Client: The target is a DUF6916 domain-containing protein from Clostridium.

Target sequence: MLGAFTNKTFSVGDIFKVSDDEENFFEIVLVKVSEGKYKMSNAKRDPFTLIFKRKKDIFINQGTYKIEQEKVGIFHIFMTPMLPLDGDQEAYYYQACFS

Starting nanobody, numbered sequentially: QVQLQESGGGLVQAGDSLRLSCTTSGSTSIISTIGWFRQAPGEEREFGASINFLDYTDYADSVKGRFTISRDNAKNTVYLQMNSLKAEDTAVYYCAALGMFKRSTEDNYDYWGQGTQVTVSS

Predicted starting complex, target first:
Amino acid sequence: MLGAFTNKTFSVGDIFKVSDDEENFFEIVLVKVSEGKYKMSNAKRDPFTLIFKRKKDIFINQGTYKIEQEKVGIFHIFMTPMLPLDGDQEAYYYQACFS
Amino acid sequence: QVQLQESGGGLVQAGDSLRLSCTTSGSTSIISTIGWFRQAPGEEREFGASINFLDYTDYADSVKGRFTISRDNAKNTVYLQMNSLKAEDTAVYYCAALGMFKRSTEDNYDYWGQGTQVTVSS
């Protein structure tokens, strides 16, 4: 499933539900898709990064989390909190890299 | 399974500084945020300051500019540096831990220390 995703699978504004193993969850919004500059021959896709935004009410550390997204269903990705885009101190930001 | 222990409280004079420490132990990987709260006699407990894994900090207006929260991950310790202390800072100070996936409100802090007394005389 993850290997089929590309920088075109998702659009800015798409909603992702993040959950732990104990039914706790919250939603994050895709705000940026960065594109890979390299063409991978055979076996692999171009790399890309998804950047997500959440209001400053729930913070999670880096880790692998269950994601539910209406276009593709359920998958697990490693997410890392990151510094805000453009100095936006009113939100938390997370990134997920796909290679 | 998370344990918190405050230290560093005591009796000081107005204008003095004091540093509180909060040491965490146990299953600390489930914690996203450490907060300091305080409760003066006859008052409800109130938020003071908090710090998370990415060193984002938040402060109550009453302590902004005077208190600084910081952390030392190697020692599993969060510090509250309290400068320019006033009589109204007299309270029991509690450190508390907020789990991941929890909204950052006082009632969602599930793990609490026993508290340390800070008394500021004039």

Consultant: None of these binders has been made or tested, so all structures and binding effects are predictions.

Client: The first trial is p.Ser29Leu in CDR1, where serine only grazes target Asn61. Is predicted binding weaker or stronger?

Consultant: Neither. Leucine also just brushes Asn61, so its extra hydrophobic surface probably has little to lie against. Binder Ser104 gains a hydrogen bond to the backbone of target Asp57, but Ser29 stays.

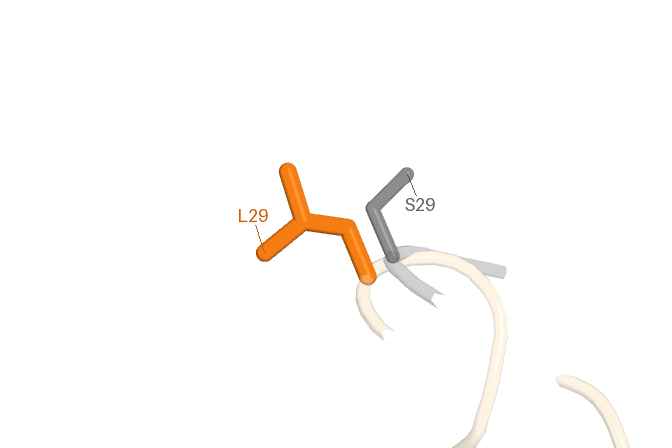
The p.Ser29Leu site has no target residue near enough to draw; close-ups show old side chains in gray, new ones in orange and target residues in blue. The close-ups each come from a single predicted structure, whose polar contacts are dashed; the discussion ignores those that don't recur across predictions.

Client: Phe53 in CDR2 rests against target Asn61. Assume p.Phe53Gln were introduced. Is binding predicted to drop?

Consultant: No, it's predicted to rise. Glutamine keeps that contact, and its flexible, polar side chain may suit an asparagine neighbor better than an aromatic ring does. This becomes the best design so far.

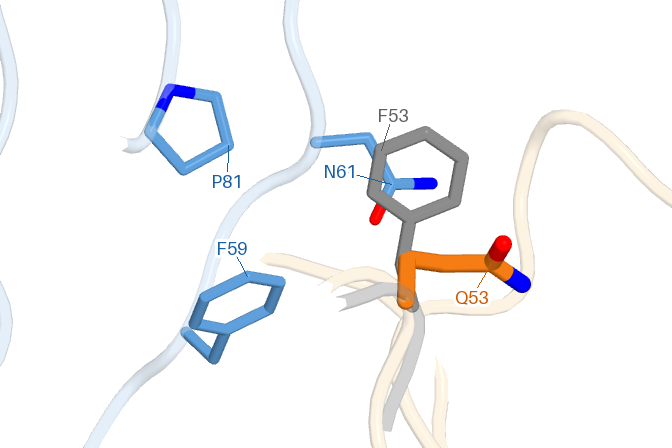
The p.Phe53Gln substitution with target Phe59, Asn61 and Pro81.

Client: Gln53 meets target Asn61, and Ser104 in CDR3 pairs backbones with target Asp57. Explain whether p.Gln53Leu/p.Ser104Pro gains or loses affinity compared with the best design so far.

Consultant: It loses a great deal of predicted affinity, and no reliable binding arrangement emerges. Proline has no backbone amide hydrogen and could disrupt the pairing, though leucine may share the blame. Neither is kept.

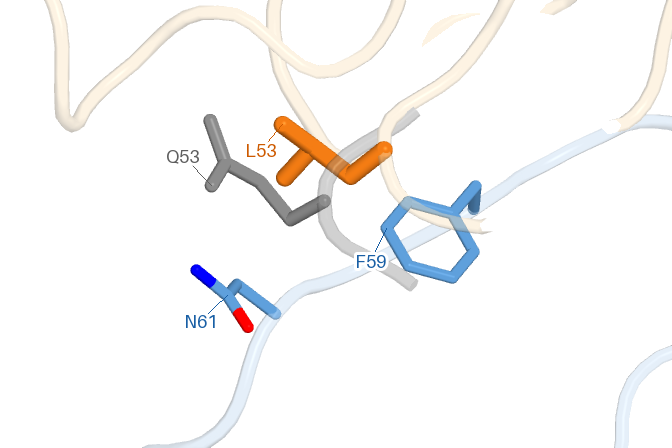
The p.Gln53Leu substitution with target Phe59 and Asn61.

Client: Leu54 in CDR2 lies against target Phe59, Pro81 and Met82. Is p.Leu54Tyr likely to make the binder stickier?

Consultant: No, predicted binding is about unchanged. Tyrosine keeps Phe59 and Pro81 but loses Met82. Binder Tyr56 picks up target Phe59 and a hydrogen bond to the target's Tyr93 backbone, while binder Thr57's backbone bonds to target Lys56. Gains and losses may cancel, and Leu54 stays.

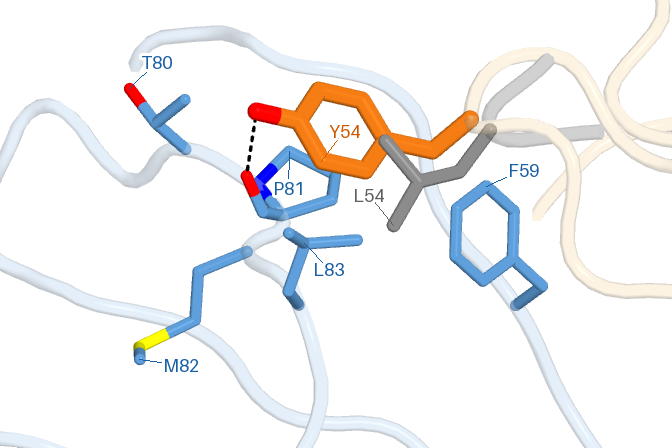
The p.Leu54Tyr substitution with target Phe59, Thr80, Pro81, Met82 and Leu83.

Client: Ser32 touches target Phe59. Arg103 forms a salt bridge with target Asp57 and contacts Ile58, near the target's positive Arg54 and Lys55. Does p.Ser32Asp/p.Arg103His bind more tightly than the best design so far?

Consultant: No, far less tightly by prediction, with no dependable placement on the target. Aspartate puts a charge beside a hydrophobic ring, and the shorter, mostly neutral histidine probably cannot maintain the salt bridge. Either could be responsible, and both are dropped.

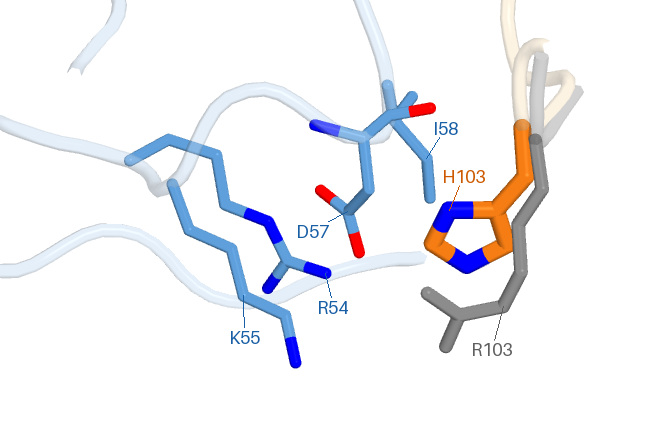
The p.Arg103His substitution, overlaid on the earlier design's pose, with target Arg54, Lys55, Asp57 and Ile58.

Client: Ser29 still skims target Asn61. Tell me if p.Ser29Leu compromises binding with Gln53 present.

Consultant: No, predicted binding is intact, at about the same level. Leu29 hydrogen-bonds to Asn61 through its backbone, which requires no particular side chain. Serine is retained.

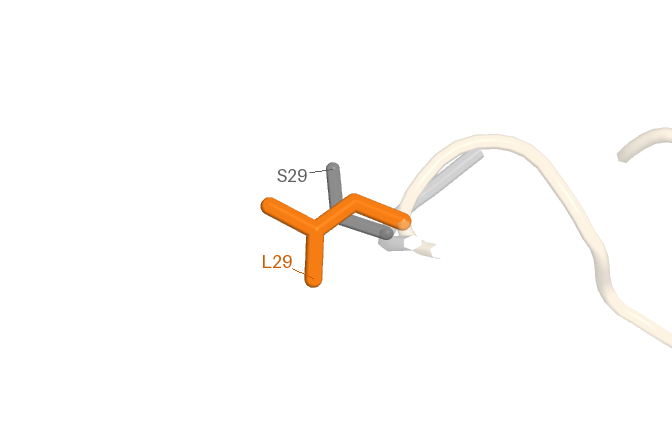
The p.Ser29Leu site, with no target residue close enough to show.

Client: Ile30 and Leu98 have no lasting target contacts, while Leu54 covers target Phe59, Pro81 and Met82. Weaker or stronger: the binder with p.Ile30Arg/p.Leu54Met/p.Leu98Ile?

Consultant: Stronger, the prediction says. Arg30 forms a salt bridge with target Glu22, and Met54 extends the hydrophobic contact to target Leu83. Ile98 makes no stable contact. Binder Met100 gains target Tyr65, while binder Tyr56 loses target Pro84. The new charge pair and methionine's longer reach are plausible causes, though neither is isolated. All three enter the best design so far.

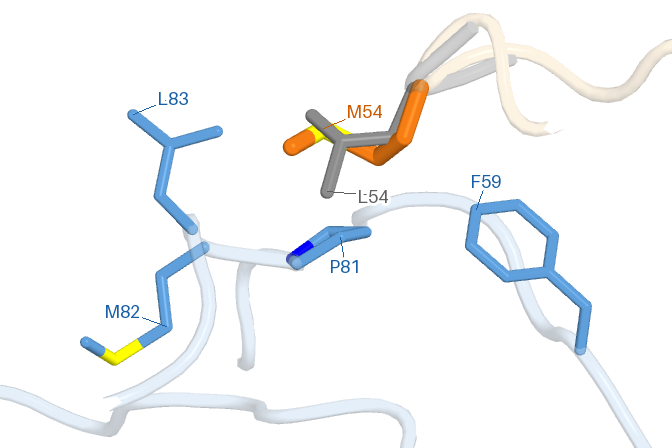
The p.Leu54Met substitution with target Phe59, Pro81, Met82 and Leu83.

Client: Ile34 has no consistent target contact, Gln53 touches target Asn61, and Met100 in CDR3 lies against target Ile60, Asn61 and Tyr65. With p.Ile34Val/p.Gln53Pro/p.Met100Gln, is binding predicted to drop?

Consultant: Yes, it's predicted to drop. Gln100 keeps Ile60 and hydrogen-bonds to Asn61's side chain and backbone, but loses Tyr65. Val34 stays out of the interface. Pro53 shifts onto target Phe59, which binder Asn52 leaves while bonding to target Tyr92. Proline may distort CDR2, but the effects can't be separated, and the set is discarded.

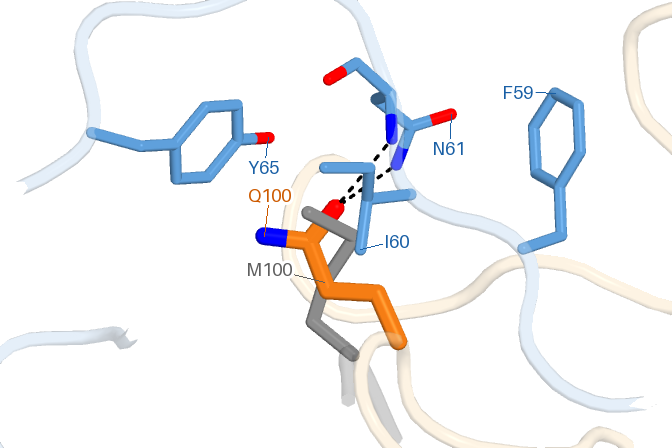
The p.Met100Gln substitution with target Phe59, Ile60, Asn61 and Tyr65.

Client: Asn52 touches target Phe59, and Ser104 bonds to target Asp57's backbone. Phe101 nestles among target Val18, Ser19, Asp20, Asn24, Phe26, Ile60 and Tyr65. Does p.Asn52Asp/p.Phe101Tyr/p.Ser104Lys gain or lose affinity?

Consultant: It loses predicted affinity heavily. Tyr101 gives up Val18 and Ser19, perhaps because its hydroxyl fits poorly there. Asp52 and Lys104 both hydrogen-bond to target Tyr92, but Asp52 leaves Phe59, and binder Met54 loses target Pro81 and Met82. The new bonds apparently don't repay the lost packing, so none is adopted.

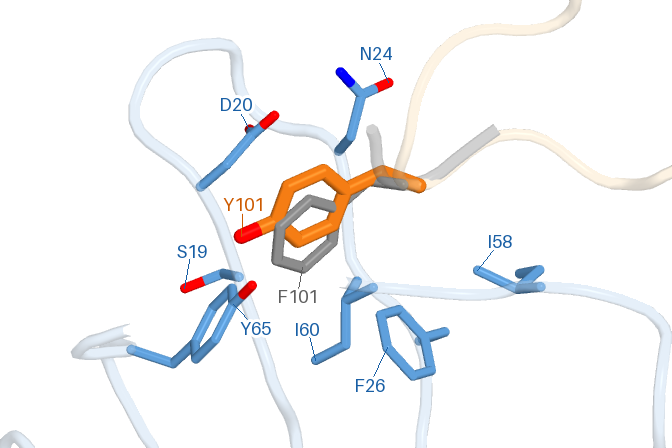
The p.Phe101Tyr substitution with target Ser19, Asp20, Asn24, Phe26, Ile58, Ile60 and Tyr65.

Client: Arg30 pairs with target Glu22, Ser32 touches target Phe59, and Lys102 hydrogen-bonds to target Asn24. Is p.Arg30Trp/p.Ser32Leu/p.Lys102Glu likely to make the binder stickier?

Consultant: No, it's predicted to be much less sticky, with no convincing complex. Tryptophan cannot form the salt bridge, leucine may crowd Phe59, and glutamate brings negative charge toward an acidic stretch of the target. Any could matter, and all are rejected.

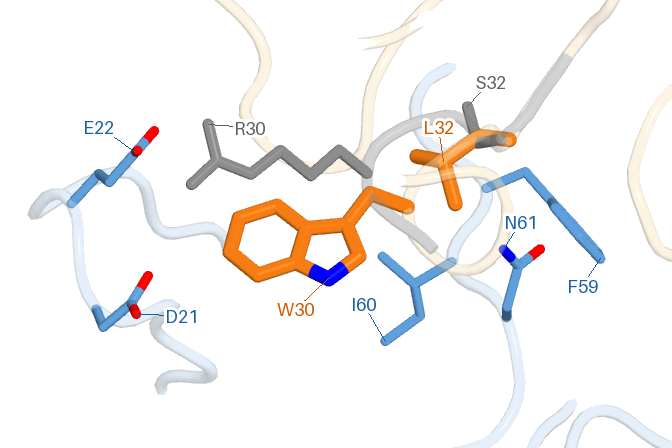
The p.Arg30Trp/p.Ser32Leu substitutions, overlaid on the earlier design's pose, with target Asp21, Glu22, Phe59, Ile60 and Asn61.

Client: Gln53 meets target Asn61, Tyr56 contacts target Lys56, Phe59 and Tyr92, and Arg103 engages target Asp57 and Ile58. Does p.Gln53Val/p.Tyr56Met/p.Arg103Ser bind more tightly?

Consultant: No, the prediction is far weaker binding and no trustworthy pose. Serine cannot make the salt bridge, so this echoes the His103 variant, although valine and methionine could contribute too. The best design so far stands.

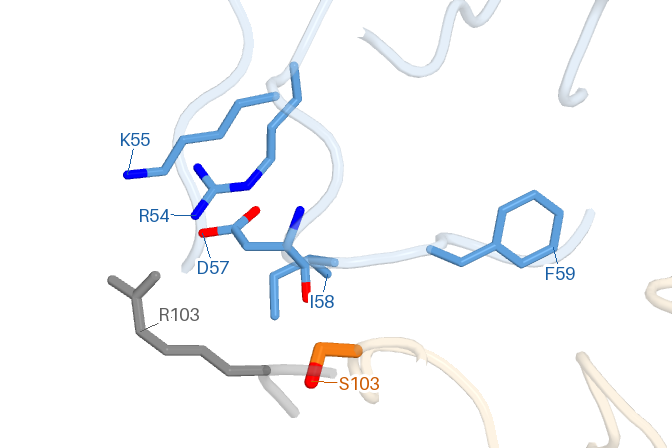
The p.Arg103Ser substitution with target Arg54, Lys55, Asp57, Ile58 and Phe59.

Client: Gln53 still touches target Asn61, and Met100 touches target Ile60, Asn61 and Tyr65. Tell me if p.Gln53Gly/p.Met100Gln compromises binding.

Consultant: It doesn't; it's predicted to strengthen it. Gln100 lies against Ile60 and Asn61 and hydrogen-bonds to Tyr65 and to Asn61's side chain and backbone. Gly53 only brushes target Phe59 and Asn61, and binder Asn52 gains a bond to target Tyr92. Glutamine's amide seems to suit these polar partners, and glycine may let CDR2 settle. The earlier Gln100 variant's loss therefore probably involved Pro53 or Val34. Both substitutions join the best design so far.

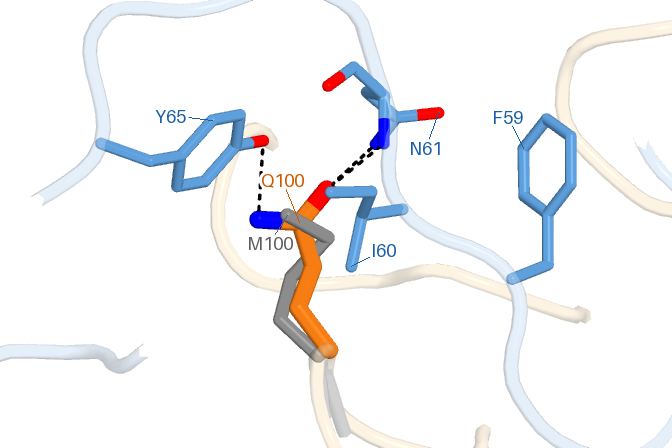
The p.Met100Gln substitution among target Phe59, Ile60, Asn61 and Tyr65.

Client: Ser29 grazes target Asn61, Gly53 grazes target Phe59 and Asn61, and Thr57 has no persistent contact. Weaker or stronger with p.Ser29Leu/p.Gly53Pro/p.Thr57Ala?

Consultant: Weaker, as modelled. Leu29's backbone bonds to Asn61, Pro53 presses on Phe59, and Ala57 makes no lasting contact. Binder Phe101 gains target Phe25, but Arg30, Asn52 and Met54 lose target Glu22, Phe59 and Pro81, respectively. Since Leu29 alone was neutral, proline is a likelier suspect, though alanine isn't excluded. Nothing carries forward.

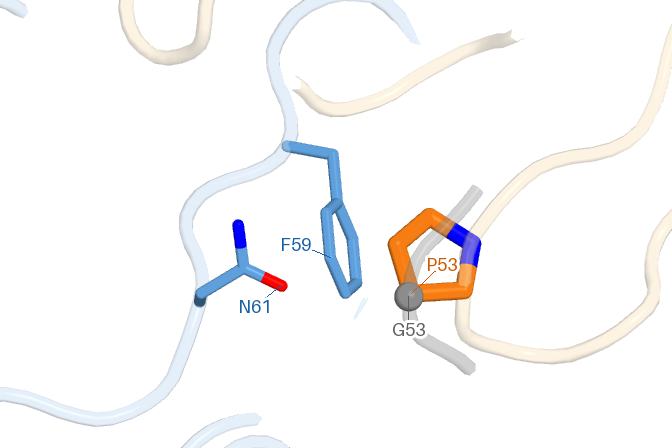
The p.Gly53Pro substitution with target Phe59 and Asn61.

Client: Asn52 touches target Phe59 and bonds to Tyr92, and Phe101 fills the pocket around target Phe26, Ile60 and Tyr65. Assume p.Asn52Trp/p.Phe101Leu were introduced. Is binding predicted to drop?

Consultant: Yes, sharply, and no credible pose remains. Tryptophan may be too large for its site, while leucine may underfill the pocket. Their shares are unknown, and both are set aside.

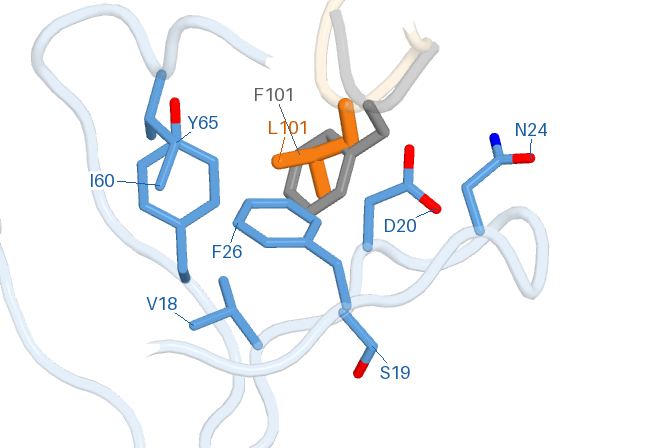
The p.Phe101Leu substitution with target Val18, Ser19, Asp20, Asn24, Phe26, Ile60 and Tyr65.

Client: Tyr56 leans on target Lys56 and Tyr92. Explain whether p.Tyr56Asn gains or loses affinity.

Consultant: Neither; predicted affinity is roughly conserved. Asparagine only skims target Lys56, Phe59 and Tyr92, and binder Asn52 loses its bond to Tyr92. Both the ring and that bond therefore look dispensable, but with no gain, Tyr56 stays.

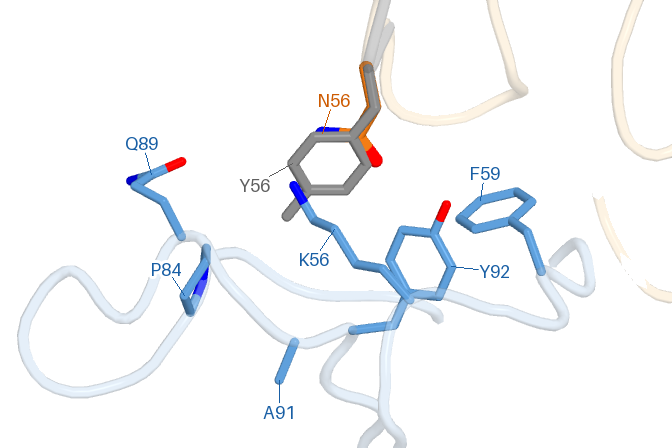
The p.Tyr56Asn substitution with target Lys56, Phe59, Pro84, Gln89, Ala91 and Tyr92.

Client: Gly53 brushes target Phe59 and Asn61, Tyr56 contacts target Lys56 and Tyr92, and Tyr109 has no stable contact. Is p.Gly53Pro/p.Tyr56Asn/p.Tyr109Phe likely to make the binder stickier?

Consultant: No, it's expected to be far less sticky. Asn56 hydrogen-bonds to target Lys56, and Phe109 stays off the interface. Pro53 again takes up Phe59 as binder Asn52 loses it, and binder Gln100 stops packing against Asn61. Asn56 alone was tolerated, so suspicion falls on proline, though Phe109 or the combination could matter. All three are dropped.

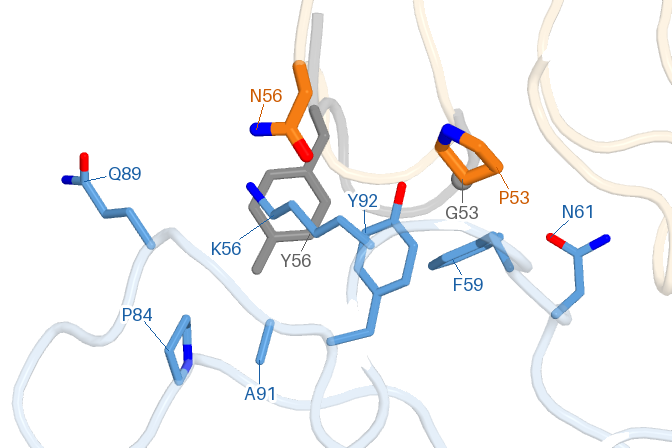
The p.Gly53Pro/p.Tyr56Asn substitutions with target Lys56, Phe59, Asn61, Pro84, Gln89, Ala91 and Tyr92.

Client: Gly53 skims target Phe59 and Asn61, Phe101 occupies the target's Phe26 pocket, and Ser104 bonds to target Asp57. Does p.Gly53Ile/p.Phe101Leu/p.Ser104Tyr bind more tightly?

Consultant: No, far less tightly in the prediction, which cannot place it reliably. Leu101 again accompanies a lost pose, suggesting the pocket needs phenylalanine, but added bulk at 53 or 104 could also interfere. None is kept.

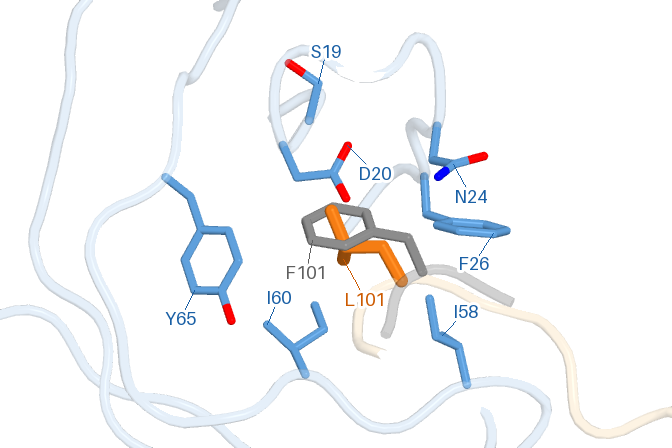
The p.Phe101Leu substitution with target Ser19, Asp20, Asn24, Phe26, Ile58, Ile60 and Tyr65.

Client: Ser104 bonds to target Asp57's backbone through both its own backbone and its hydroxyl. Tell me if p.Ser104Trp compromises binding.

Consultant: Yes, predicted binding is compromised. Tryptophan preserves the backbone pairing but loses the side-chain bond, and its ring finds nothing in return. The small hydroxyl probably helps secure CDR3, so serine stays.

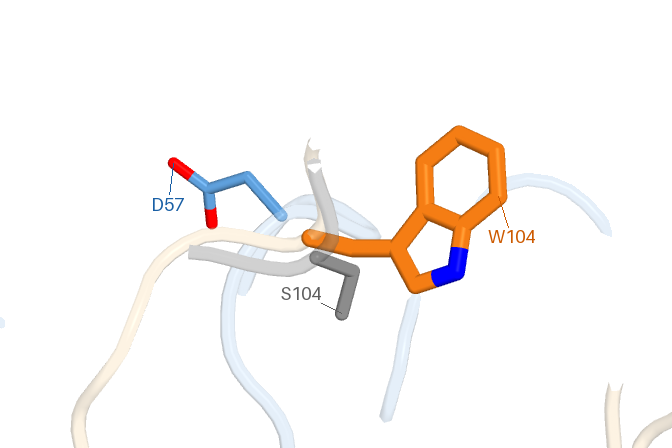
The p.Ser104Trp substitution with target Asp57.

Client: Asn52 rests on target Phe59 and hydrogen-bonds to target Tyr92. Weaker or stronger: the binder with p.Asn52Ile?

Consultant: Much weaker, by prediction, so Asn52 stays. Isoleucine keeps Phe59 but cannot make the hydrogen bond, and binder Met54 loses target Phe59, Pro81 and Met82. Losing that bond was harmless in the Asn56 variant, so the displaced methionine is the likelier cause. Asparagine may hold CDR2 in shape.

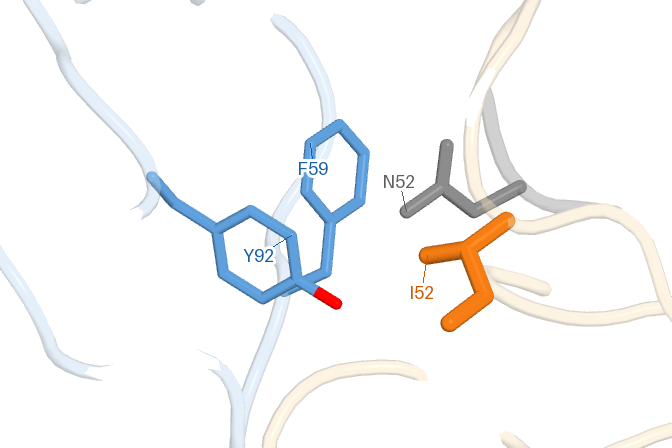
The p.Asn52Ile substitution with target Phe59 and Tyr92.

Client: Which design is best overall?

Consultant: The one carrying p.Ile30Arg/p.Phe53Gly/p.Leu54Met/p.Leu98Ile/p.Met100Gln. It is predicted to bind far better than the starting nanobody, with moderate confidence in the interface.

Final sequence: QVQLQESGGGLVQAGDSLRLSCTTSGSTSRISTIGWFRQAPGEEREFGASINGMDYTDYADSVKGRFTISRDNAKNTVYLQMNSLKAEDTAVYYCAAIGQFKRSTEDNYDYWGQGTQVTVSS

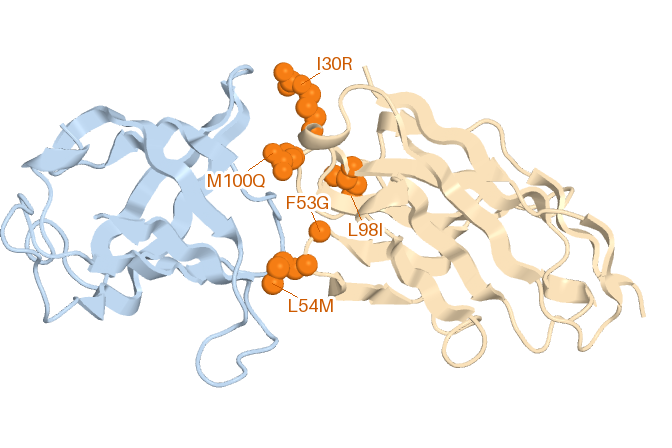
The final complex, with the target in pale blue, the binder in pale orange and side chains that differ from the start as orange spheres.

Client: What does this target want from a binder?

Consultant: In CDR3, the predictions favor phenylalanine at 101 in the pocket lined by target Val18, Phe26, Ile60 and Tyr65, and glutamine at 100 bonding to target Asn61 and Tyr65. They favor lysine at 102 by target Asn24, with arginine at 103 and serine at 104 holding target Asp57.

In CDR1 and CDR2, they favor arginine at 30 opposite target Glu22, serine at 32 and asparagine at 52 against target Phe59, and glycine at 53. Position 54 suits a hydrophobic side chain such as methionine, spanning target Phe59 and Pro81 through Leu83. Positions 29 and 56 seem more forgiving.

The clearest things to avoid are isoleucine at 52 and tryptophan at 104, each predicted to weaken binding on its own. The predictions also disfavor proline or branched hydrophobic residues at 53, replacing Phe101, and removing the binder's positive charges at 30, 102 or 103, though that evidence comes only from combined substitutions.